A row of helices with exposed isoleucine, leucine, methionine and phenylalanine, interspersed with a few charged side chains, poses an awkward chemical problem. A binder has to cover the oily surface closely without stranding polar groups away from water. Here that surface belonged to a phage protein, possibly a single domain of it, and the binder was a nanobody of 114 residues.

Target sequence: MLDLTAINANLYQIKMADGETLTLKRPTQALFESIIKIGELSKNSTDSKVMEQVMEIFCRILNRNTSNKSFTLGELQDDYDFTVALMVIGDYMKYYADEITAKVNFQVAQ

Starting nanobody: QVQLVESGGGLVQAEGSLRLSCLVSGDIESYLFIGWYRQAPGKQREFVARIIFNVIINYADSVRGRFTISKDNSKKTLYLQMGSLQPEDTAVYYCRLLGNNPYWGQGTQVTVSS

Backbone model:
């Protein structure tokens, strides 16, 4: 039996720099596709463009919150550097890994 | 500070195989955006394969099905297993970590003779 209450349980949580805890919904298909496309644009000569894309994706992830908060890229660039954004994206994706692994690496058997 | 050292290149005949290695300083499991790029003579450097967030593996279309990327955390090494090599695969291959200080090594030459 499909249990729909499990779909909305155990959402990702992050403690923000100001100490507030934020609950984030699963990535949309569009957000997921944007994340995997980061590497496809990354040539050595466009590192600043890749860094901007990482910060934009970080912003979109935080705007998946359930608290009606709206984040802007400028605010996040003022508060967080690129390495922090990578850590958050990675942890968010790892938290939802079963769904992401099934979509991306299902046939690879790793 | 990160150091990336590529090895395993060489001369091989068409349809042959090579395995490239990239020795990485520190804990390779912590590197969330690492992969292989190549540059053929007279061409732009191009993406080959990468591991993203330890779970997402991407290949360039030109190598899909022939190349396999992997990591060995105990040896702090990223690998590229290259099979069914063709003259078009001739290039300098680079390991790359994307971060605040993007880094390219000296690369390792792969030459595929017909």
């Amino acid at each position: 039996m499909l249990d729909l209450t499990a779909i909305n349980a155990n959402l990702y949580q992050i403690k923000m720099a100001d100490g507030e805890t934020l609950t984030l919904k699963r990535p949309t298909q569009a957000l997921f596709e944007s994340i995997i496309k980061i590497g496809e644009l990354s040539k050595n000569s466009t590192d600043s463009k890749v860094m901007e894309q990482v910060m934009e994706i970080f912003c979109r992830i935080l705007n998946r919150n359930t608290s009606n908060k709206s984040f802007t890229l400028g605010e996040l660039q003022d508060d967080y550097d690129f390495t922090v954004a990578l850590m958050v994206i990675g942890d968010y994706m790892k938290y939802y890994a079963d769904e992401i692994t099934a979509k991306v690496n299902f046939q690879v058997a790793q | 500070q990160v150091q990336l050292v590529e090895s395993g290149g060489g001369l091989v005949q068409a349809e042959g195989s090579l395995r490239l290695s990239c020795l990485v300083s520190g804990d390779i499991e912590s590197y969330l955006f690492i992969g292989w790029y190549r540059q053929a003579p007279g061409k732009q450097r191009e993406f080959v394969a990468r591991i993203i967030f330890n779970v997402i593996i991407n290949y360039a279309d030109s190598v899909r099905g022939r190349f396999t990327i992997s990591k060995d955390n105990s040896k702090k090494t990223l690998y590229l297993q290259m099979g069914s090599l063709q003259p078009e695969d001739t290039a300098v291959y680079y390991c790359r970590l994307l971060g605040n200080n993007p880094y390219w090594g000296q690369g390792t030459q792969v030459t595929v003779s017909s």

All structures and outcomes below were predicted computationally, and none was tested in the laboratory. Residues are numbered sequentially along each chain, not by an antibody scheme. Each round made one or more changes to the template, meaning the leading design at that point. The first template was the starting nanobody, which the model could not place on the target with confidence.

Round 1 combined R50F in CDR2 with L98Y in CDR3, putting aromatic rings in place of an arginine and a leucine that had no reliable contacts. By the model, the variant was less likely to bind. It also lacked a settled position on the target, so contacts could not explain the decline, and both changes were dropped.

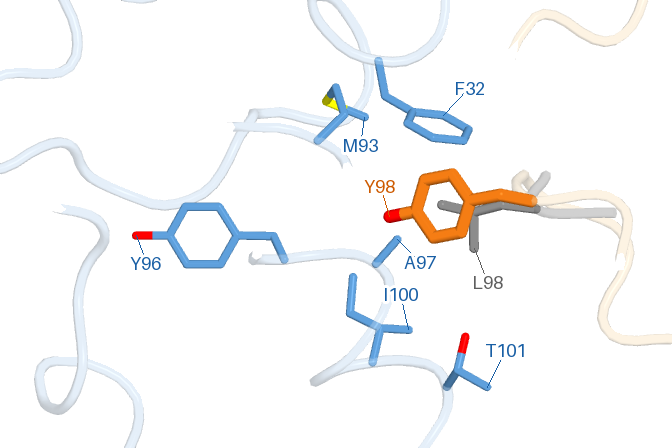
L98Y near target M93, Y96 and I100, with the old binder laid onto the new pose, the old side chain in gray, the new one in orange and target residues in blue. Here and below, any dashes link polar atoms that lie close in one sampled model; some don't hold up in repeat predictions, and the text doesn't count them.

Round 2 made F53W and N58T in CDR2 and G99L in CDR3, none at a position with known partners. Together they were predicted to weaken binding. The variant had more nonpolar surface to offer, but no dependable docking emerged, and the template stayed as it was.

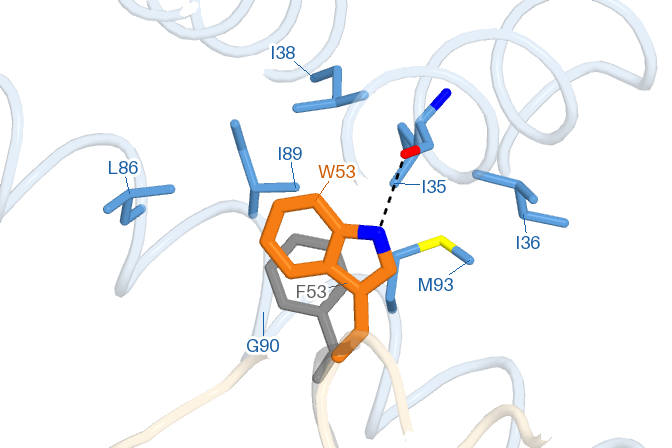
F53W with target I35, I38, L86 and I89.

Round 3 again used F53W and G99L, this time with S30N in CDR1, where the serine likewise had no established contact. This set also came out less likely to bind in the model. Its placement remained uncertain, and no one change could be blamed.

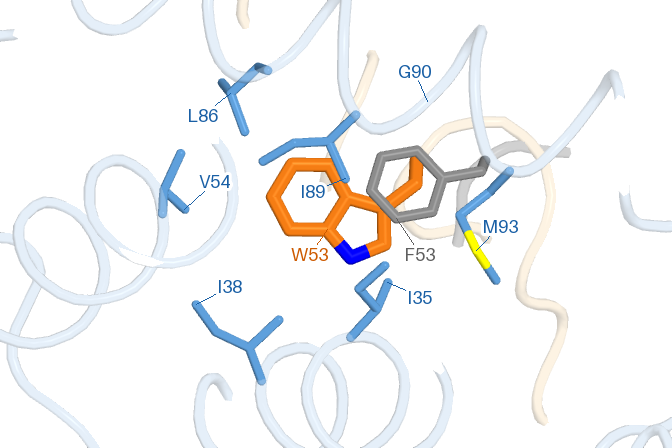
F53W with target I35, I38, V54 and L86.

Round 4 tested N58S alone, shortening an asparagine with no defined partner to a small hydroxyl side chain. Predicted binding weakened. The decline belonged to this one change, though there was no trustworthy interface from which to read its cause.

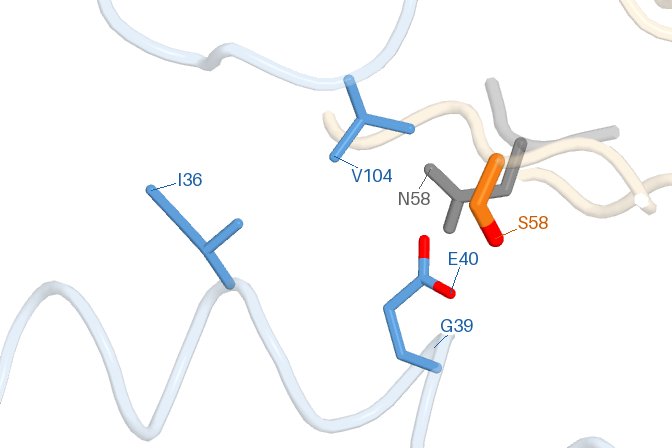
N58S with target I36, G39 and E40.

Round 5 brought F33Y in CDR1, F53Y in CDR2 and L98R in CDR3, adding polar groups to three hydrophobic residues whose contacts were unknown. The model judged the result less likely to bind, and again could not place it firmly. Hydroxyls and charges are costly to bury without partners, but that was only a possible explanation.

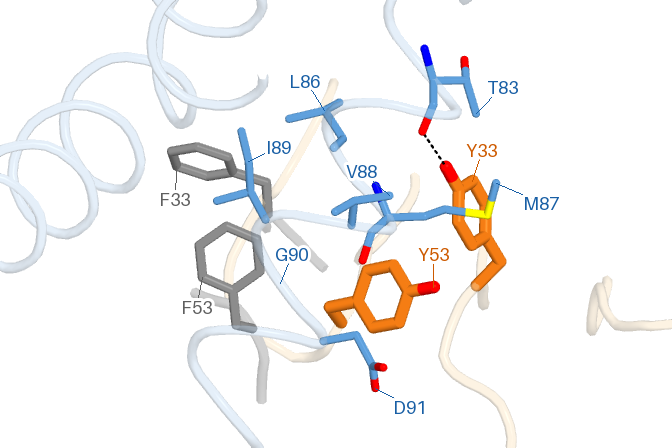
F53Y and F33Y with target T83, L86, M87 and I89.

Round 6 joined I56L in CDR2 to R96S and G99F in CDR3. The old residues had no assignable contacts, and the changes moved a branch, removed a charge and added a ring. Binding was predicted to weaken. With the docking still unresolved, the cause was unclear and the set was discarded.

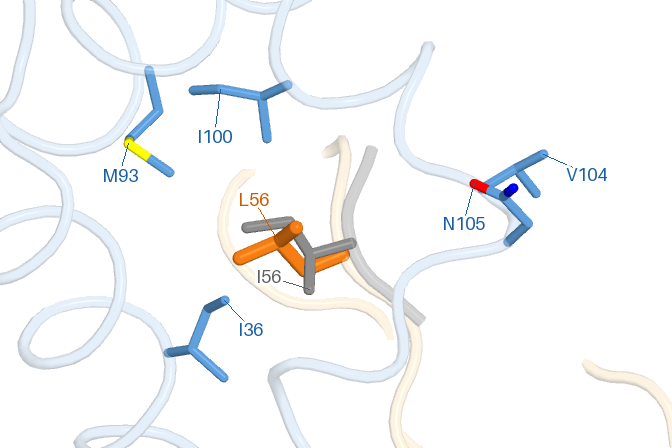
I56L with target I36, M93 and I100.

Round 7 isolated G99L, at a glycine with no known target neighbors. On its own, the leucine made the nanobody less likely to bind, by the model. Replacing glycine restricts the shapes a loop can take, which may have mattered, but no reliable complex was available to show it.

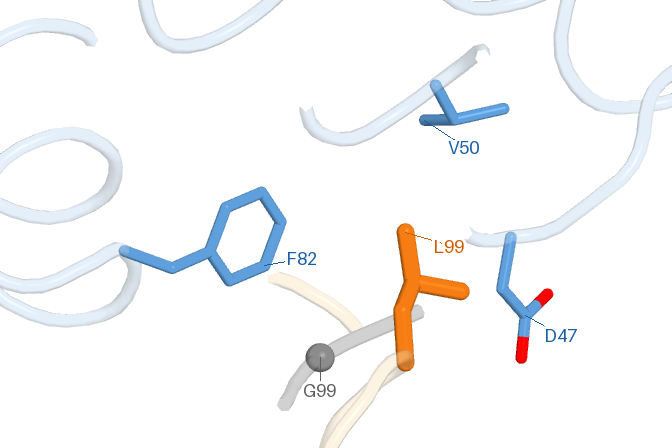
G99L with target D47, V50 and F82.

Round 8 isolated F53W, enlarging a ring that had no established partners. Predicted binding was about the same, so the change was not kept. This time, however, there were contacts to read: W53 lay against target I35, I38, L86, I89 and G90 and hydrogen-bonded to the backbone of target L86. A plausible local fit had not been enough to lift the whole design.

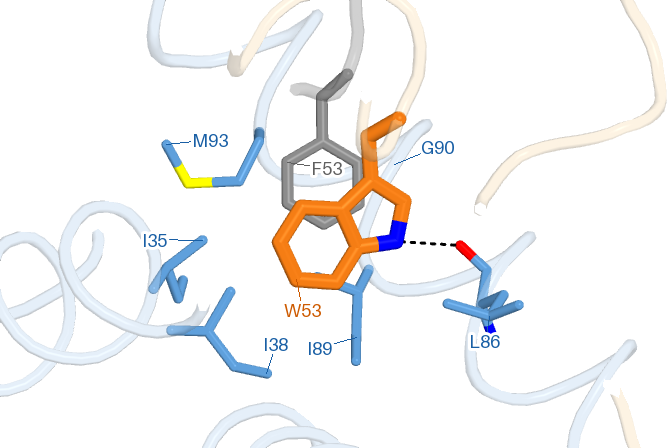
F53W with target I35, I38, L86, I89 and G90.

Round 9 paired N54D in CDR2 with N101R in CDR3, turning two asparagines without defined contacts into opposite charges. The model found this variant far more likely to bind, and it became the template. Yet D54 had no persistent contact with the target, and R101 only grazed target M51, so direct contacts did not account for the gain. One or both changes may have favored loop shapes that let other residues engage. From here the template had a defined interface.

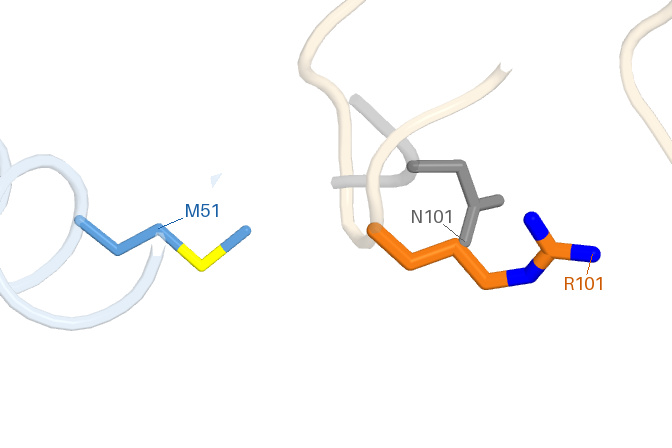
N101R beside target M51.

Round 10 made L32P, I56L and Y59I. In the template, L32 rested on target L86 and M87, I56 covered target I35 and I36, and Y59 brushed target K43. The trio was predicted to weaken binding greatly, and the model lost its hold on the docking. Proline may have distorted CDR1, or the differently branched leucine may have fitted the target isoleucines poorly, but the effects were not separated.

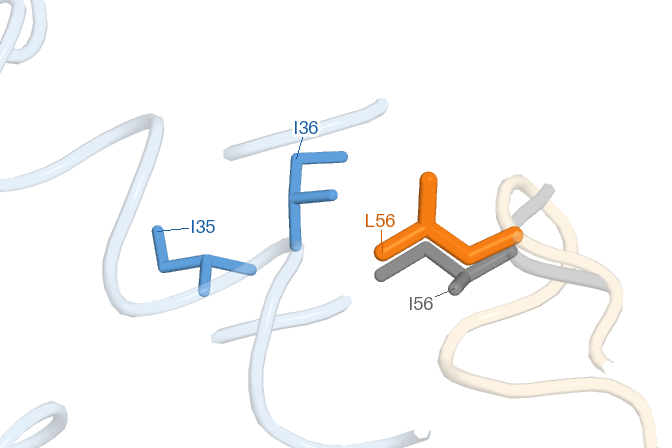
I56L with target I35 and I36, the variant laid onto the earlier design's pose.

Round 11 returned to F53W, now on a template in which F53 sat among target I35, I38, L86, I89 and G90. The change was predicted to strengthen binding and was carried forward. Tryptophan kept those neighbors, reached target M93 and hydrogen-bonded to the backbone of target L86. Its larger ring probably filled the hydrophobic patch better, while its ring NH offered a donor that phenylalanine lacks. Since the same change had been neutral in round 8, its value seemed to depend on the rest of the binder being well seated.

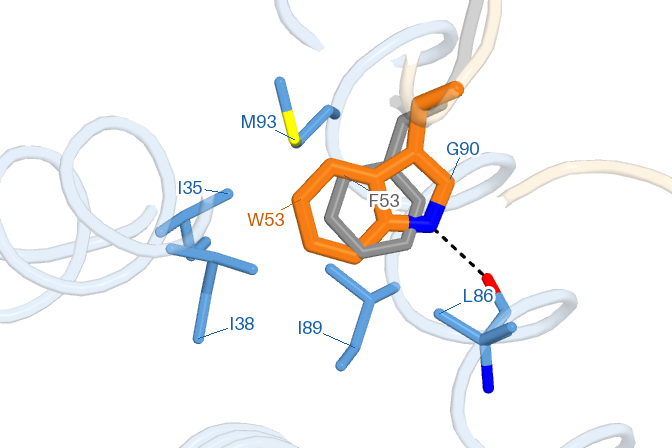
F53W with target I35, I38, L86, I89 and M93.

Round 12 combined R50Q, N58L and N100Y. R50 had leaned on and hydrogen-bonded to target S42, N58 had lain against target G39 and K43, and N100 had hydrogen-bonded to target D81. The variant was much less likely to bind, by the model, and was set aside. Q50 still bonded to target S42 and L58 kept the same neighbors, while Y100 lost the bond to target D81 but made one from its backbone to target T83. Elsewhere P102 met target D47, but L32, I52 and L98 lost touch with target L86, I38 and M51, respectively. The changes seemed to have loosened hydrophobic contacts well beyond their own positions.

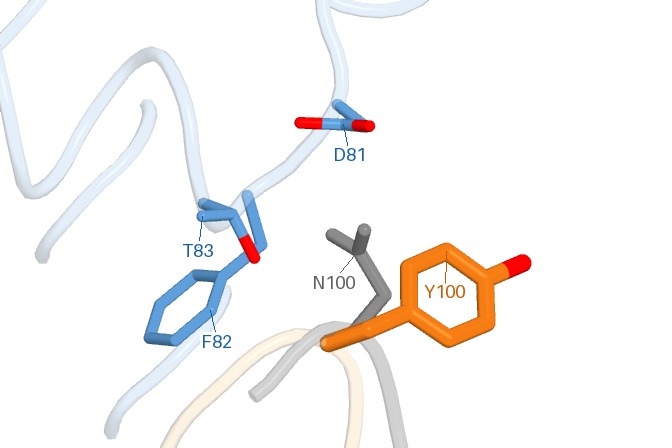
N100Y with target D81, F82 and T83.

Round 13 tried N58T alone, at the asparagine beside target G39 and K43. Predicted binding strengthened, and T58 joined the template. The threonine stayed against target K43 and added a hydrogen bond to the backbone of target G39. Nearby, D61 formed a salt bridge with target K43, while R50 and N100 gained bonds to the backbone of target S42 and T83, respectively. A short hydroxyl side chain may have let the surfaces settle together. Serine in round 4 and threonine in the mixture of round 2 had brought no gain, though both were tried before the binder had a settled position.

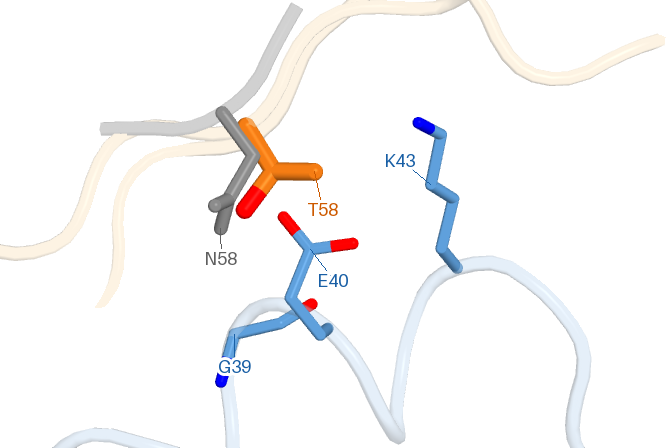
N58T with target G39, E40 and K43.

Round 14 made I28V, S30N and G99L. I28 had no lasting target contact, S30 touched target M87, and G99 lay at the fringe of target M51, F82 and T83. By the model, the combination was more likely to bind, and all three changes were kept. N30 stayed on target M87 and gained a hydrogen bond to the backbone of target T83, a residue that the binder's E29 now also touched. V28 remained out of contact and L99 stayed marginal. The asparagine's longer reach was the most visible explanation, but S30N was never tested alone, and both it and G99L had appeared in poorer variants of the starting nanobody.

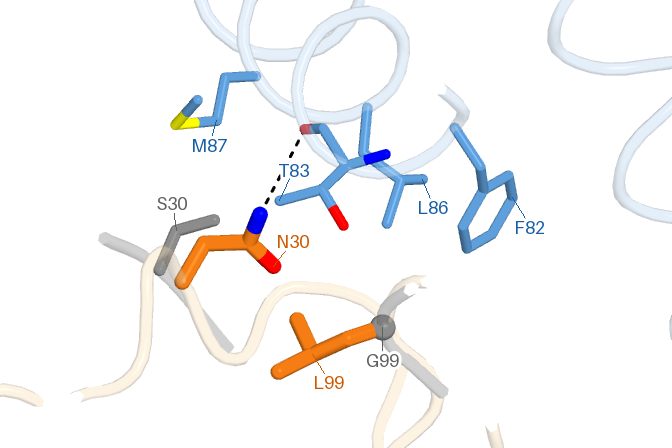
S30N and G99L with target F82, T83, L86 and M87.

Round 15 shortened two side chains with L32V and R50N. L32 had spanned target L86 and M87, and R50 had rested on target S42, bonding to both its side chain and its backbone. The model saw little difference in the likelihood of binding, so the template was retained. V32 reached only target L86, and N50 kept a hydrogen bond to target S42. The backbone of Y59 gained a bond to target K43, while E29 and the backbone of N100 lost contacts with target T83. Both positions apparently tolerated smaller residues of similar character, at least in combination.

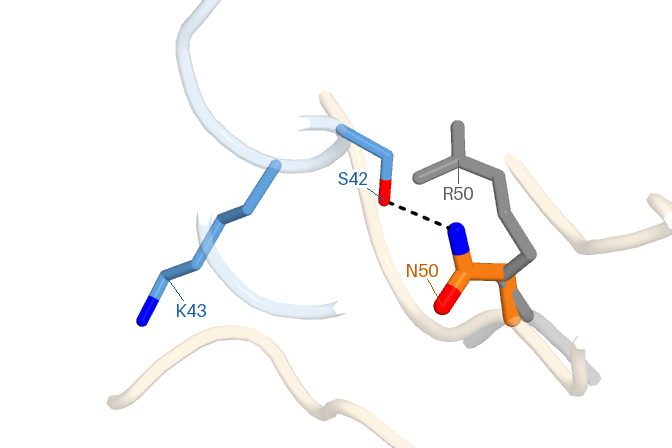
R50N with target S42 and K43.

Round 16 introduced E29I, F33W and I52D. E29 had touched target T83, F33 had nestled among target S42, V50, F82 and L86, and I52 had rested on target I38. A large weakening of binding was predicted, and the changes were rejected. The binder shifted: W33 moved to target G39 and K43 and bonded to target S42, D52 only skimmed target G39, and I29 made no stable contact. R50 traded its bonds to target S42 for a salt bridge with target E40. Tryptophan may have been too large for the phenylalanine's place, and aspartate was probably a poor partner for an isoleucine.

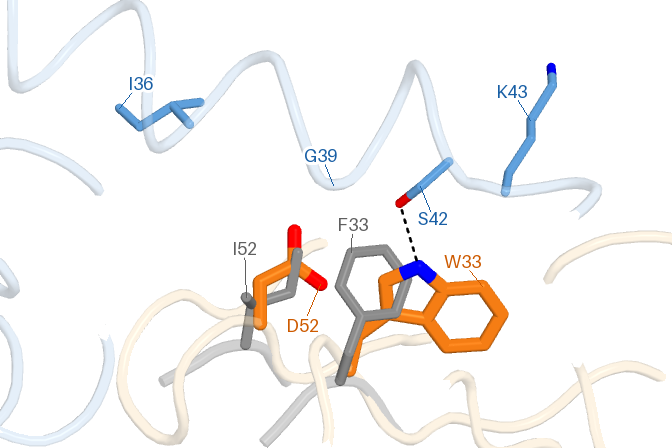
F33W and I52D with target I36, G39, S42 and K43, the old binder laid onto the new pose.

Round 17 enlarged three residues through F33Y, L98F and L99W. F33 occupied its mostly hydrophobic niche, L98 lay against target D47, M51 and F82, and L99 lightly touched target M51, F82 and T83. The resulting design was far less likely to bind, by the model, and could no longer be docked reliably. All three bordered target F82, so crowding was a reasonable guess, as was the cost of burying the tyrosine hydroxyl. The template stood.

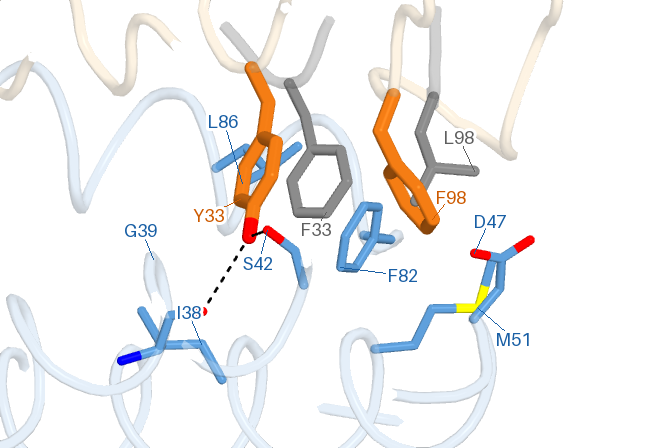
F33Y and L98F with target S42, D47, M51, F82 and L86.

Round 18 made E29S, N30S and W53R. E29 and N30 had both engaged target T83, with N30 also on target M87, and W53 had filled the patch around target I35, I38, L86 and I89. Predicted binding weakened sharply, and no dependable placement remained. Arginine probably suited that oily patch poorly, although the shortened CDR1 side chains could also have contributed. None of these changes was kept.

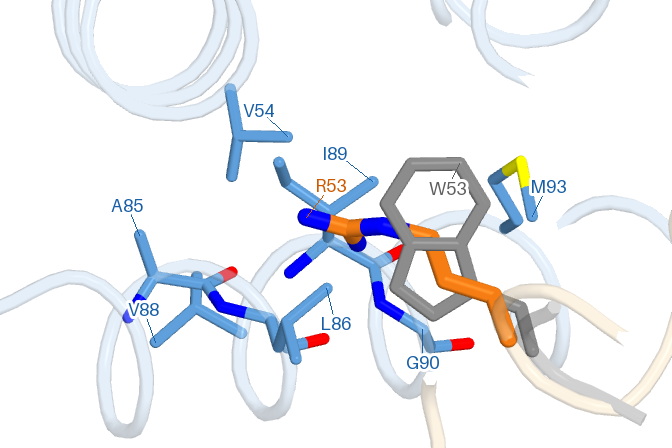
W53R with target V54, L86, I89 and M93, the variant laid onto the earlier design's pose.

The best design overall was the template from round 14, carrying I28V, S30N, F53W, N54D, N58T, G99L and N101R. The model rated it far more likely to bind than the starting nanobody and was confident of its interface.

Final nanobody: QVQLVESGGGLVQAEGSLRLSCLVSGDVENYLFIGWYRQAPGKQREFVARIIWDVIITYADSVRGRFTISKDNSKKTLYLQMGSLQPEDTAVYYCRLLLNRPYWGQGTQVTVSS

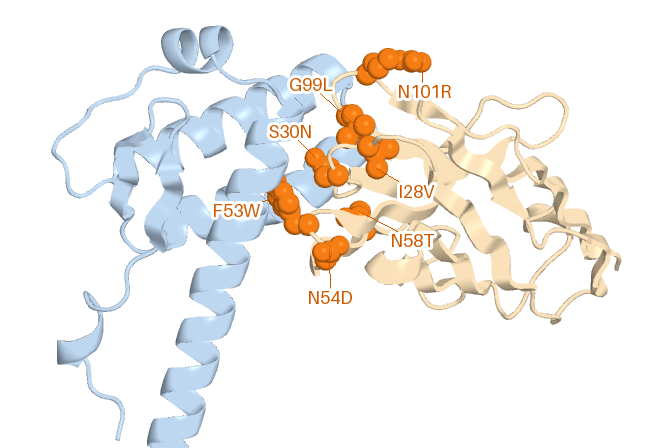
The whole final complex, with the target in pale blue, the binder in pale orange and side chains that differ from the start as orange spheres.

For this target, the predictions favored a closely fitted hydrophobic center. On the binder, that meant tryptophan at 53 over target I35, I38, L86, I89 and G90, phenylalanine at 33 against target V50, F82 and L86, and aliphatic side chains at 32, 52, 56 and 98. Around it they favored polar residues with nearby partners: N30 for the backbone of target T83, arginine or perhaps asparagine at 50 for target S42, threonine at 58 beside target G39 and K43, R96 for a salt bridge with target D47, and N100 for target D81 and T83. The pair D54 and R101 was worth keeping, even though its benefit had no clear structural explanation.

The predictions disfavored variants with charges at binder positions 52 or 53, extra bulk at 33 and 98, proline at 32 or tyrosine at 100, though each of these was seen only alongside other changes. They also favored retesting a change once the binder was well seated, since F53W helped only then.